Biochemist: The target is an anti-sigma regulatory factor (Ser/Thr protein kinase) from Hyphomicrobium: MKFAGQISLQPTPSDVTRLNAWLDRTFVESRIEKSLAADLKLCLNEIVANLISYGLKDRAGPFISIDINLQPGCAKATVRDNGAYFDIREWPLPKDRDLMSGEPGGFGVALIRERASRIDYAREGEFNRLDIACEG

The starting antibody Fv is: VH: EVQLVESGGGLVQPGGSLRLSCAASGFTIKNYGIHWVRQAPGKGLEWVARILPYYGETRYADSVKGRFTISADTSKNTAYLQMNSLRAEDTAVYYCSRPPLPPNPKGGVWGQGTLVTVSS VL: DIQMTQSPSSLSASVGDRVTITCRASQDIYDAYAWYQQKPGKAPKLLIYSSGTLQSGVPSRFSGSRSGTDFTLTISSLQPEDFATYYCQQIYSEPFTFGQGTKVEIK

This is the structural model for those sequences.
């Protein structure tokens, strides 16, 4: 079954809760493979956590838009935000990562890079666009 | 010890070409963004280009687009800057760098630079 | 492109003085900035990045702050080894532009 959906968020803890509830309902409705659902959910939570702690910190008028496209064997998301440059592909791969880094969100970025089979990033005007896919 | 070492600078005529190298030690370049920044004599710093070696993705400043190509050979732990159609205004010390771009907390690494002089 | 306008272009100060260097961005860049120190004949050295985070090994007399689009590097008590040129950089959006530099000379 194919599914497409969209949610808009503020970078707040209450909206992280709302995102996760929406994701859980979306994954049930789509009947996507549980492992792909778990991977995409993990990636999206780490992406939003990074936006709260770095990209949109103290931002006036912040927004986050998440588009989901789910089909058998493939779970995709596009995340758009109006924050500063933040290309998660700048971060080292998990097996080569220095555990002594200690930076907030850095550990989560390594997980995103490990779990997503494809990552694309671009700036579109004043917005970041991050495309991720988890594939079985 | 984390190091970046540039080489390949020299004197070249306008319209000529040079290839700069940025050899890394103490870390694996495949896992980091590698940037080139230049400094014309007596002038400030100008960002030139970057590569994400794992993804093969590149970005360039408008002043060098179409003339410069950044690349990496991860088996040699080395990044390169191929400079074509060189102009007098490209005269500078060229640094390679692993900068503090979010989310990378391992920024602040610079090589010592290599001088490129474009002169008749 | 985001312009970073740095001031003053140069200054003279004595050991022990408090030194302040200002950088103004042409648009909001929030906390996406860095400060570098460069001594003659040497590569730049990162001092401060992002929300005023001090790079490992940088003395605590260096600090960074932001008020709107104005960014300030402060040296609380100037030391002889602080003679250098200082650059700001925005890391908000490509191209990652630098300020023109501030040369700090010791009287």
């Amino acid at each position: 079954m194919k599914f497409a959906g969209q949610i808009s968020l503020q970078p707040t803890p209450s909206d992280v809760t709302r995102l996760n509830a929406w994701l859980d309902r979306t994954f049930v409705e789509s009947r996507i493979e549980k492992s792909l659902a778990a991977d995409l959910k993990l990636c999206l939570n780490e992406i939003v956590a990074n936006l709260i702690s770095y990209g949109l910190k103290d931002r006036a008028g912040p927004f986050i838009s998440i588009d989901i496209n789910l089909q058998p064997g493939c779970a995709k998301a596009t995340v758009r935000d109006n924050g500063a440059y933040f290309d998660i592909r700048e971060w080292p791969l998990p097996k080569d990562r220095d555990l002594m880094s200690g930076e907030p969100g850095g550990f989560g970025v390594a997980l995103i890079r490990e779990r997503a089979s494809r990552i694309d990033y671009a700036r579109e005007g004043e917005f970041n666009r991050l495309d991720i896919a988890c594939e079985g | 010890e984390v190091q970046l070492v540039e080489s390949g600078g020299g004197l070249v005529q306008p319209g000529g070409s040079l290839r700069l190298s940025c050899a890394a030690s103490g870390f694996t370049i495949k896992n980091y963004g590698i940037h080139w920044v230049r400094q014309a004599p007596g002038k400030g710093l100008e960002w030139v280009a970057r590569i994400l070696p794992y993804y093969g993705e590149t970005r360039y400043a408008d002043s060098v687009k179409g003339r410069f190509t950044i690349s990496a050979d991860t088996s040699k732990n080395t990044a390169y800057l191929q400079m074509n159609s060189l102009r007098a205004e490209d005269t500078a010390v060229y640094y390679c760098s692993r900068p503090p771009l979010p989310p990378n907390p391992k920024g602040g690494v610079w090589g010592q630079g290599t001088l490129v002089t474009v002169s008749s | 492109d985001i312009q970073m306008t740095q001031s003053p272009s140069s200054l003279s100060a004595s050991v022990g003085d408090r030194v302040t260097i200002t950088c103004r961005a042409s648009q909001d860049i929030y906390d996406a900035y860095a400060w570098y120190q460069q001594k003659p004949g040497k590569a730049p050295k990162l001092l401060i990045y992002s929300s005023g985070t001090l790079q490992s090994g940088v003395p605590s007399r260096f600090s960074g702050s932001r008020s709107g689009t104005d960014f300030t590097l402060t040296i609380s008590s100037l030391q002889p080894e602080d003679f250098a040129t200082y650059y700001c950089q925005q890391i908000y959006s490509e191209p990652f532009t630098f300020g023109q530099g501030t040369k700090v000379e010791i009287k």

Structural biologist: Every structure and every change in binding here is computed, not measured.

Biochemist: Numbering each chain sequentially, with H: and L: for the antibody and no prefix for the target, the first step is H:E57D, H:P105Y and L:S93N. H:Glu57 forms a salt bridge with Arg89 but lies near Asp87, H:Pro105 rests on Trp91 and Glu103, and L:Ser93 hydrogen-bonds to Arg123. Is the predicted result a stronger or weaker binder?

Structural biologist: Stronger, so it becomes the parent for further substitutions. H:Asp57 and L:Asn93 keep those polar links and also pack against their arginines. H:Tyr105 only grazes Trp91, which H:Asn104 now contacts. The closer fit around both arginines may help, but no substitution is isolated.

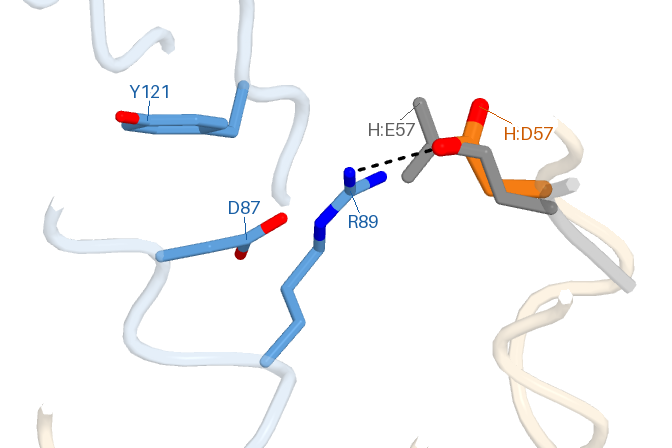
H:E57D, with the old side chain gray, the new one orange, and target Asp87, Arg89 and Tyr121 blue. Each close-up shows one of several predicted models, with close polar atoms joined by dashes; a bond that most other predictions lack is treated as absent in the text.

Biochemist: H:L52I alters a leucine lying against Arg89 and Glu90. Suppose I claim it binds better than the parent. Do the predictions agree?

Structural biologist: They disagree; it's about equal, and the parent stays. Isoleucine touches the same residues, so this spot seems to accept either branching of a similarly sized hydrophobic side chain.

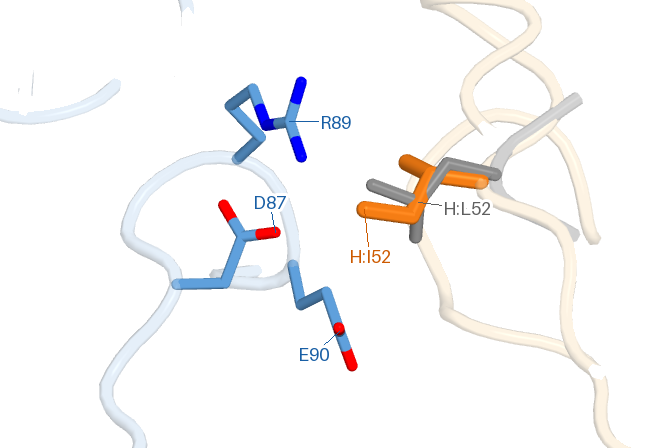
H:L52I beside target Asp87, Arg89 and Glu90.

Biochemist: L:Y30R replaces a tyrosine resting on Arg59. True or false: it would favor binding.

Structural biologist: False; it is predicted to disfavor binding, so tyrosine stays. L:Arg30 still reaches Arg59, but brings two positive charges together, and L:Tyr92 loses its hydrogen bond to that residue. Repulsion is a likely cause.

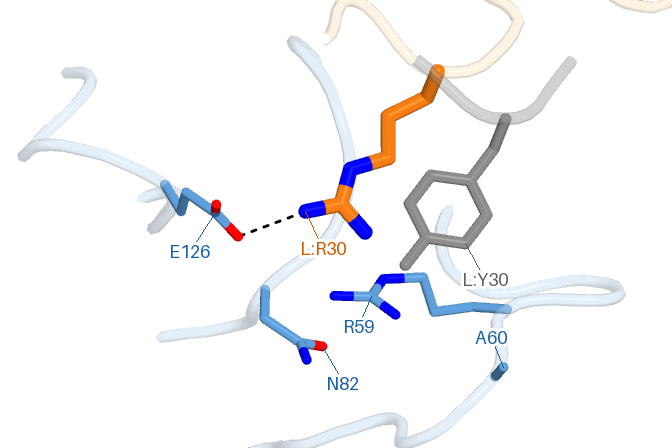
L:Y30R with target Arg59, Ala60, Asn82 and Glu126.

Biochemist: Next come H:G33A and L:E94R. H:Gly33 just brushes Glu90, and L:Glu94 lies against Tyr85. Which is modelled to bind more tightly, variant or parent?

Structural biologist: The variant, which becomes the parent. L:Arg94 keeps the Tyr85 contact and adds a hydrogen bond, while H:Ala33 still hardly reaches Glu90. The pose shifts, bringing H:Tyr54 onto Arg113 and H:Tyr55 onto Ile119. A positive charge may suit the neighborhood of Glu90, though either substitution could drive the gain.

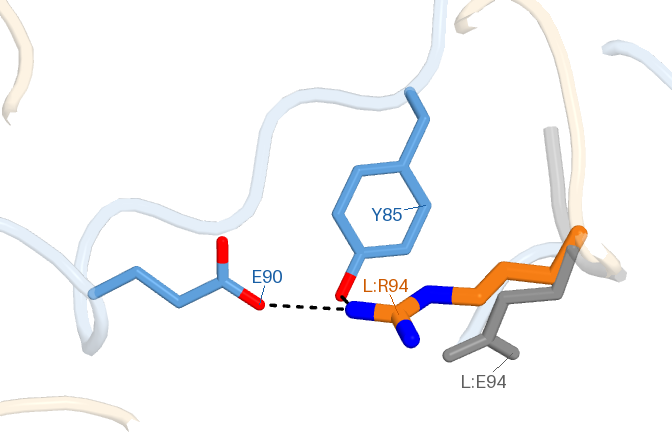
L:E94R with target Tyr85 and Glu90.

Biochemist: Now take H:L52I, H:Y55R and H:Y105F. H:Leu52 contacts Arg89 and Glu90, H:Tyr55 contacts Arg89 and Ile119, and H:Tyr105 grazes Phe86. Is affinity expected to increase?

Structural biologist: No; a large decrease is expected, and the parent stays. The complex cannot be modelled reliably, so there are no new contacts to interpret. Since H:L52I was tolerated earlier, I suspect the arginine placed near Arg89, but losing the H:Tyr105 hydroxyl could also matter.

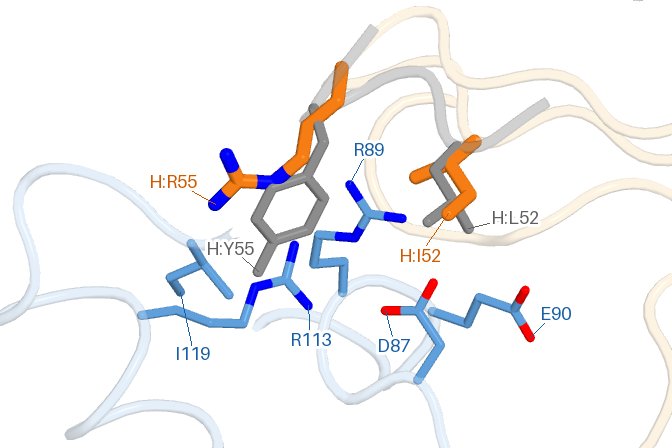
H:Y55R and H:L52I with target Asp87, Arg89, Glu90, Arg113 and Ile119.

Biochemist: H:P100T changes a proline with no consistent target contact, and L:A32Y an alanine that scarcely reaches Ala84. Would you predict a stronger or weaker binder?

Structural biologist: Stronger, and both carry forward. L:Tyr32 hydrogen-bonds to the backbone of the target's Tyr54 and Gly55 and packs against Tyr54 and Ala84. Its ring plausibly fills space that alanine leaves empty, with the hydroxyl anchoring it. H:Thr100 makes no lasting contact, though it could affect its loop's shape.

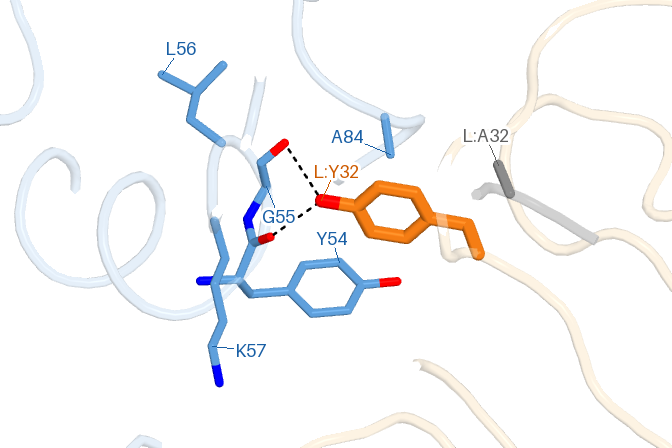
L:A32Y with target Tyr54, Gly55, Leu56, Lys57 and Ala84.

Biochemist: Consider H:N31D, H:D57S and L:R94E. H:Asn31 touches Leu93, H:Asp57 pairs with Arg89, and L:Arg94 lies on Tyr85 while pairing with Glu90. I claim this variant binds better. Agree or disagree?

Structural biologist: Disagree; predicted binding is far worse, and the parent stays. H:Asp31 gains salt bridges to Lys95 and Arg113 but sits near Asp96. H:Ser57 offers Arg89 only a hydrogen bond, and L:Glu94 keeps Tyr85 without the Glu90 pairing. Losing both established salt bridges probably outweighs the new ones.

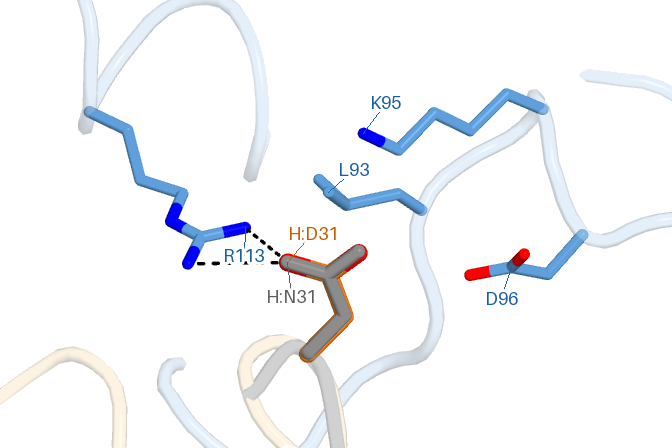
H:N31D with target Leu93, Lys95, Asp96 and Arg113.

Biochemist: H:Y54S and L:I91E come together. H:Tyr54 currently has no stable contact, and L:Ile91 brushes the target's Tyr54. True or false: these would favor binding.

Structural biologist: False; computed binding is about unchanged, so neither is kept. H:Ser54 makes no stable contact either, and L:Glu91 remains marginal. Both positions probably contribute little in this parent.

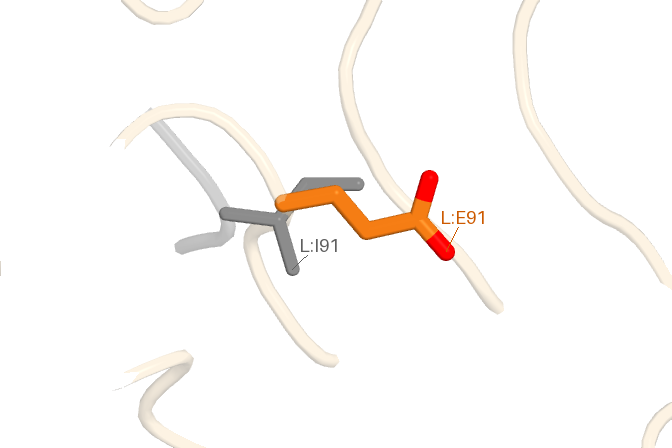
L:I91E, with no target residue near enough to draw.

Biochemist: H:D57E and L:Y32A restore two starting residues. H:Asp57 packs and pairs with Arg89, while L:Tyr32 engages Tyr54, Gly55 and Ala84. Which should bind more tightly, variant or parent?

Structural biologist: The parent, by prediction, so it stays. H:Glu57 keeps the salt bridge but approaches negatively charged Asp87, and L:Ala32 loses the backbone hydrogen bonds and nearly all the packing. Either could account for the decline.

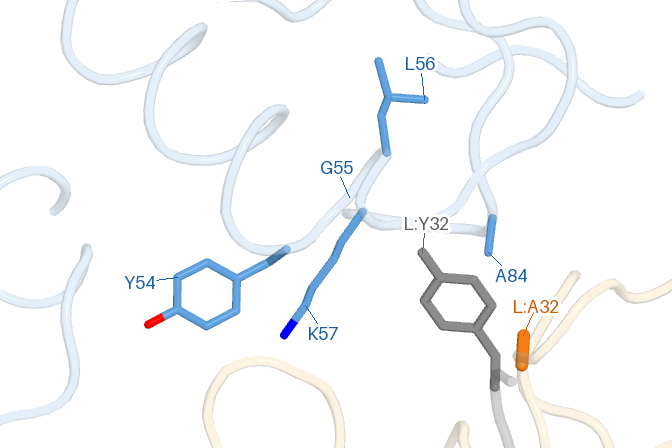
L:Y32A with target Tyr54, Gly55, Leu56, Lys57 and Ala84.

Biochemist: What about H:N104S with L:Y30Q? H:Asn104 touches the target's Pro104, and L:Tyr30 both rests on and hydrogen-bonds to Arg59. Is higher affinity expected?

Structural biologist: No; a decrease is expected, and both are dropped. H:Ser104 contacts Pro92 instead, and L:Gln30 hardly reaches Arg59. As with L:Y30R, removing the ring may cost a good surface for that arginine, although the serine could share the blame.

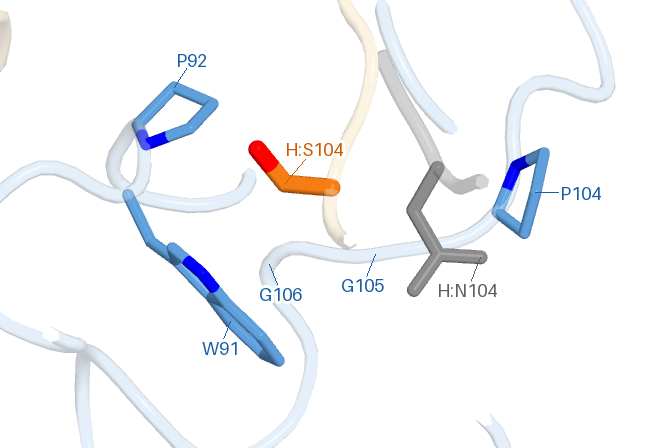
H:N104S with target Trp91, Pro92, Pro104, Gly105 and Gly106.

Biochemist: H:N31Y and L:Y30R replace the asparagine against Leu93 and the tyrosine against Arg59. Would you call the result stronger or weaker?

Structural biologist: Far weaker in the prediction, so the parent stays. H:Tyr31 contacts Leu93 and Lys95, with a backbone hydrogen bond to Leu93, but H:Tyr55 loses its hydrogen bond to Arg113. L:Arg30 again puts like charges together at Arg59, which probably explains part of the drop.

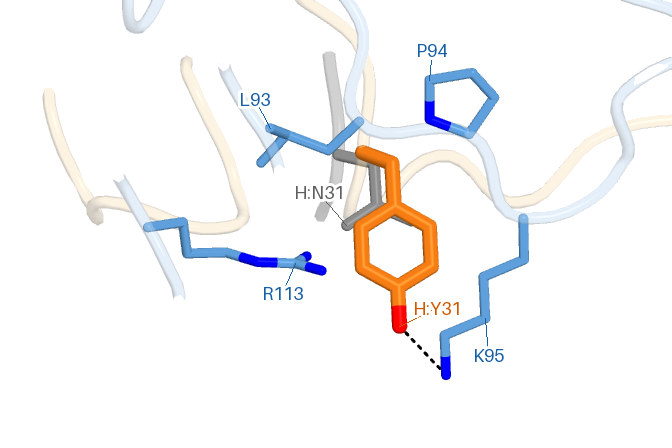
H:N31Y with target Leu93, Pro94, Lys95 and Arg113.

Biochemist: This step combines H:N104V, L:I91E and L:F96P. The old residues respectively touch Pro104, graze Tyr54 and lie against Tyr85. My claim is that the variant binds better. Agree?

Structural biologist: Agree, it is predicted to bind better and becomes the parent. H:Val104 settles against Trp91, while L:Glu91 and L:Pro96 have no consistent contact. Valine against an indole ring is a plausible hydrophobic gain, but its share is not isolated, and the contacts show no direct benefit from losing the phenylalanine.

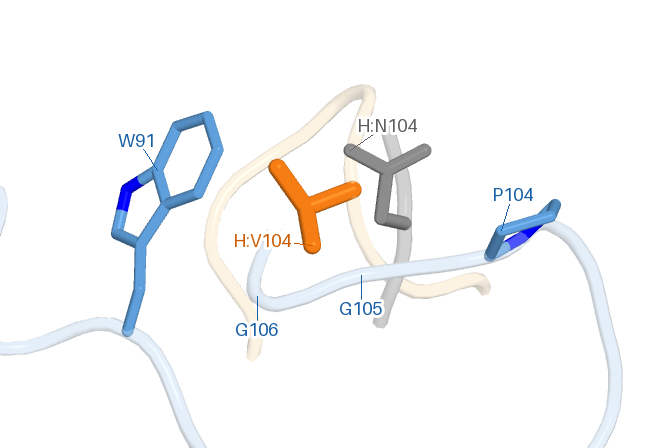
H:N104V with target Trp91, Pro104, Gly105 and Gly106.

Biochemist: L:D31S removes a negative charge close to Asp58. True or false: that would favor binding.

Structural biologist: False; modelled binding is about the same, and the parent stays. L:Ser31 replaces the apparent repulsion with a hydrogen bond to Asp58. Perhaps water screens the charges and competes for that bond, making the exchange worth little.

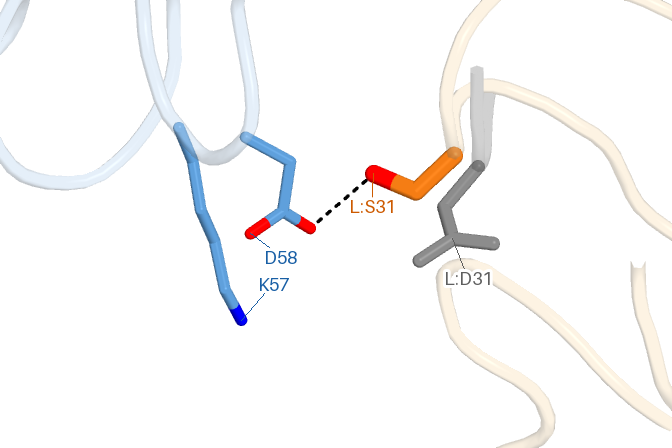
L:D31S with target Lys57 and Asp58.

Biochemist: H:G107L changes a CDR-H3 glycine that has no regular contact with the target. Which binds more tightly in the predictions, variant or parent?

Structural biologist: The variant, and it carries forward. H:Leu107 makes no regular contact either, so direct packing doesn't explain it. Elsewhere, H:Asn31 gains hydrogen bonds to the Leu93 backbone and H:Arg50 packs against Glu90. Replacing a flexible glycine may restrict the loop and adjust how the antibody sits.

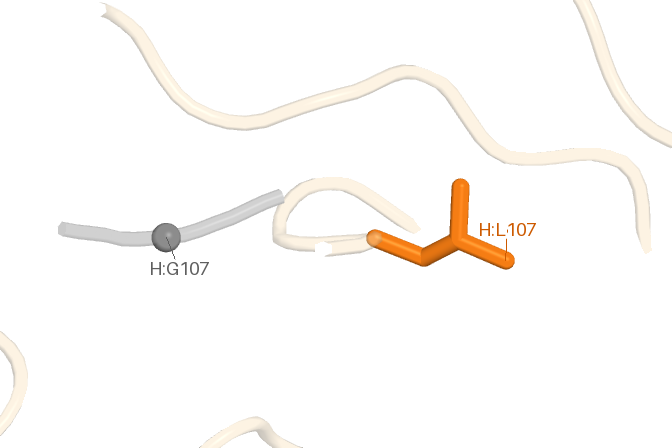
H:G107L, with the old binder superimposed on the new pose and no target residue near enough to draw.

Biochemist: Take H:P103W with L:Y32S. H:Pro103 lightly touches Tyr54 and Trp91, while L:Tyr32 holds the Tyr54 and Gly55 backbone and contacts Ala84. Is affinity expected to rise?

Structural biologist: No; a large fall is expected, and the parent stays. No dependable binding arrangement emerges. Serine is probably too short to do the tyrosine's job, and tryptophan could crowd the interface or disturb the loop, but these effects can't be separated.

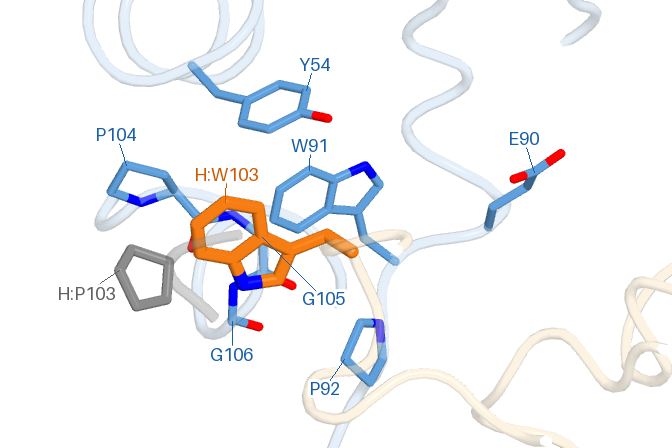
H:P103W superimposed on the parent's pose, with target residues including Tyr54, Glu90, Trp91 and Pro92.

Biochemist: L:R94T replaces the arginine that lies on Tyr85 and forms a salt bridge with Glu90. Stronger or weaker?

Structural biologist: Weaker, as computed, so arginine stays. L:Thr94 contacts Tyr85 and Arg123 but cannot pair with Glu90, and H:Asn31 loses its hydrogen bonds to Leu93. This lone substitution supports the value of arginine here, probably for its reach and charge.

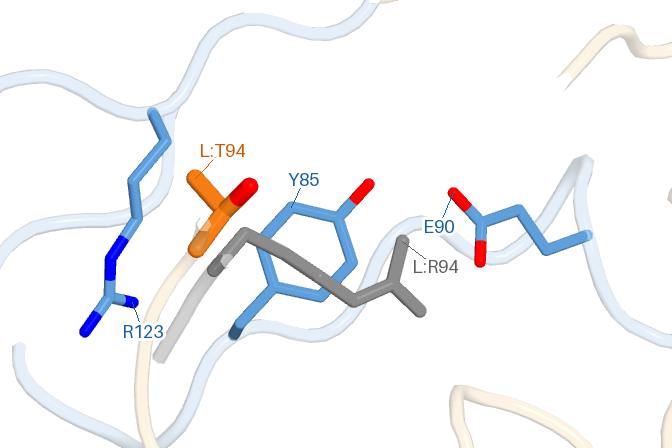
L:R94T with target Tyr85, Glu90 and Arg123.

Biochemist: H:L52F changes the leucine against Arg89 and Glu90. Suppose I claim it improves on the parent. Agree or disagree?

Structural biologist: Disagree; it is predicted to bind far worse, and leucine stays. The antibody cannot be placed with confidence. Given that isoleucine was tolerated, the space is probably too tight for a rigid aromatic ring.

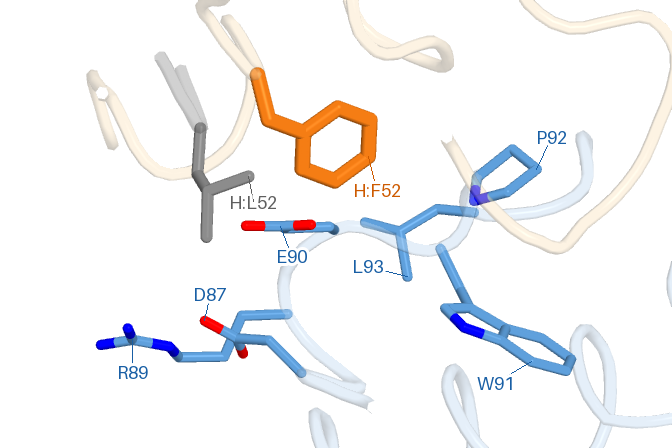
H:L52F with target Asp87, Arg89, Glu90, Trp91, Pro92 and Leu93.

Biochemist: Which design comes out best overall?

Structural biologist: The parent established by H:G107L. It also carries H:G33A, H:E57D, H:P100T, H:N104V, H:P105Y, L:A32Y, L:I91E, L:S93N, L:E94R and L:F96P. Its interface is confidently modelled, and it is predicted to bind far better than the start: VH: EVQLVESGGGLVQPGGSLRLSCAASGFTIKNYAIHWVRQAPGKGLEWVARILPYYGDTRYADSVKGRFTISADTSKNTAYLQMNSLRAEDTAVYYCSRPTLPPVYKLGVWGQGTLVTVSS VL: DIQMTQSPSSLSASVGDRVTITCRASQDIYDYYAWYQQKPGKAPKLLIYSSGTLQSGVPSRFSGSRSGTDFTLTISSLQPEDFATYYCQQEYNRPPTFGQGTKVEIK

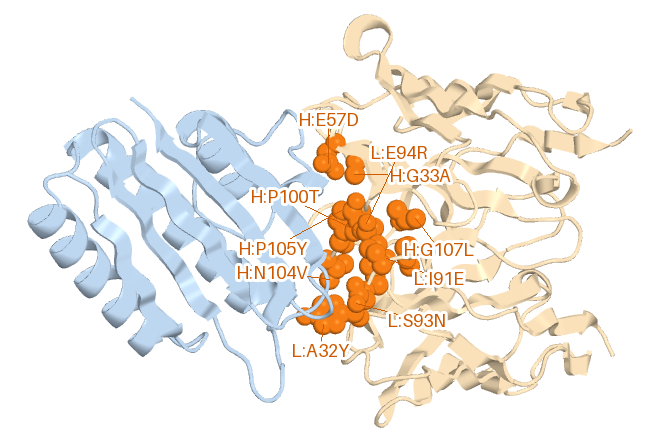
The final complex, with the target pale blue, the binder pale orange and side chains that differ from the start as orange spheres.

Biochemist: So what does this target want from a binder?

Structural biologist: The predictions favor complementary charges along the stretch from Tyr85 to Glu90: H:Asp57 for Arg89, L:Arg94 for Glu90, and H:Arg50, never varied, for Asp87 and Glu90. Beside them, H:52 suits a medium aliphatic side chain.

They also favor tyrosines around that center: L:Tyr32 at the Tyr54 and Gly55 backbone, L:Tyr30 against Arg59, and H:Tyr55 against Arg89 and Ile119. L:Tyr92 adds a backbone hydrogen bond to Tyr85, and asparagines at H:31 and L:93 bond to Leu93 and Arg123. In CDR-H3, H:Pro102 and H:Tyr105 cover Trp91, and leucine is preferred to glycine at H:107 despite having no steady contact.

They argue against positive charge facing Arg59, an aromatic ring at H:52, and giving up the salt bridge from L:94. Less certainly, since those substitutions come in combinations, they disfavor small residues at L:32, arginine at H:55 and tryptophan at H:103.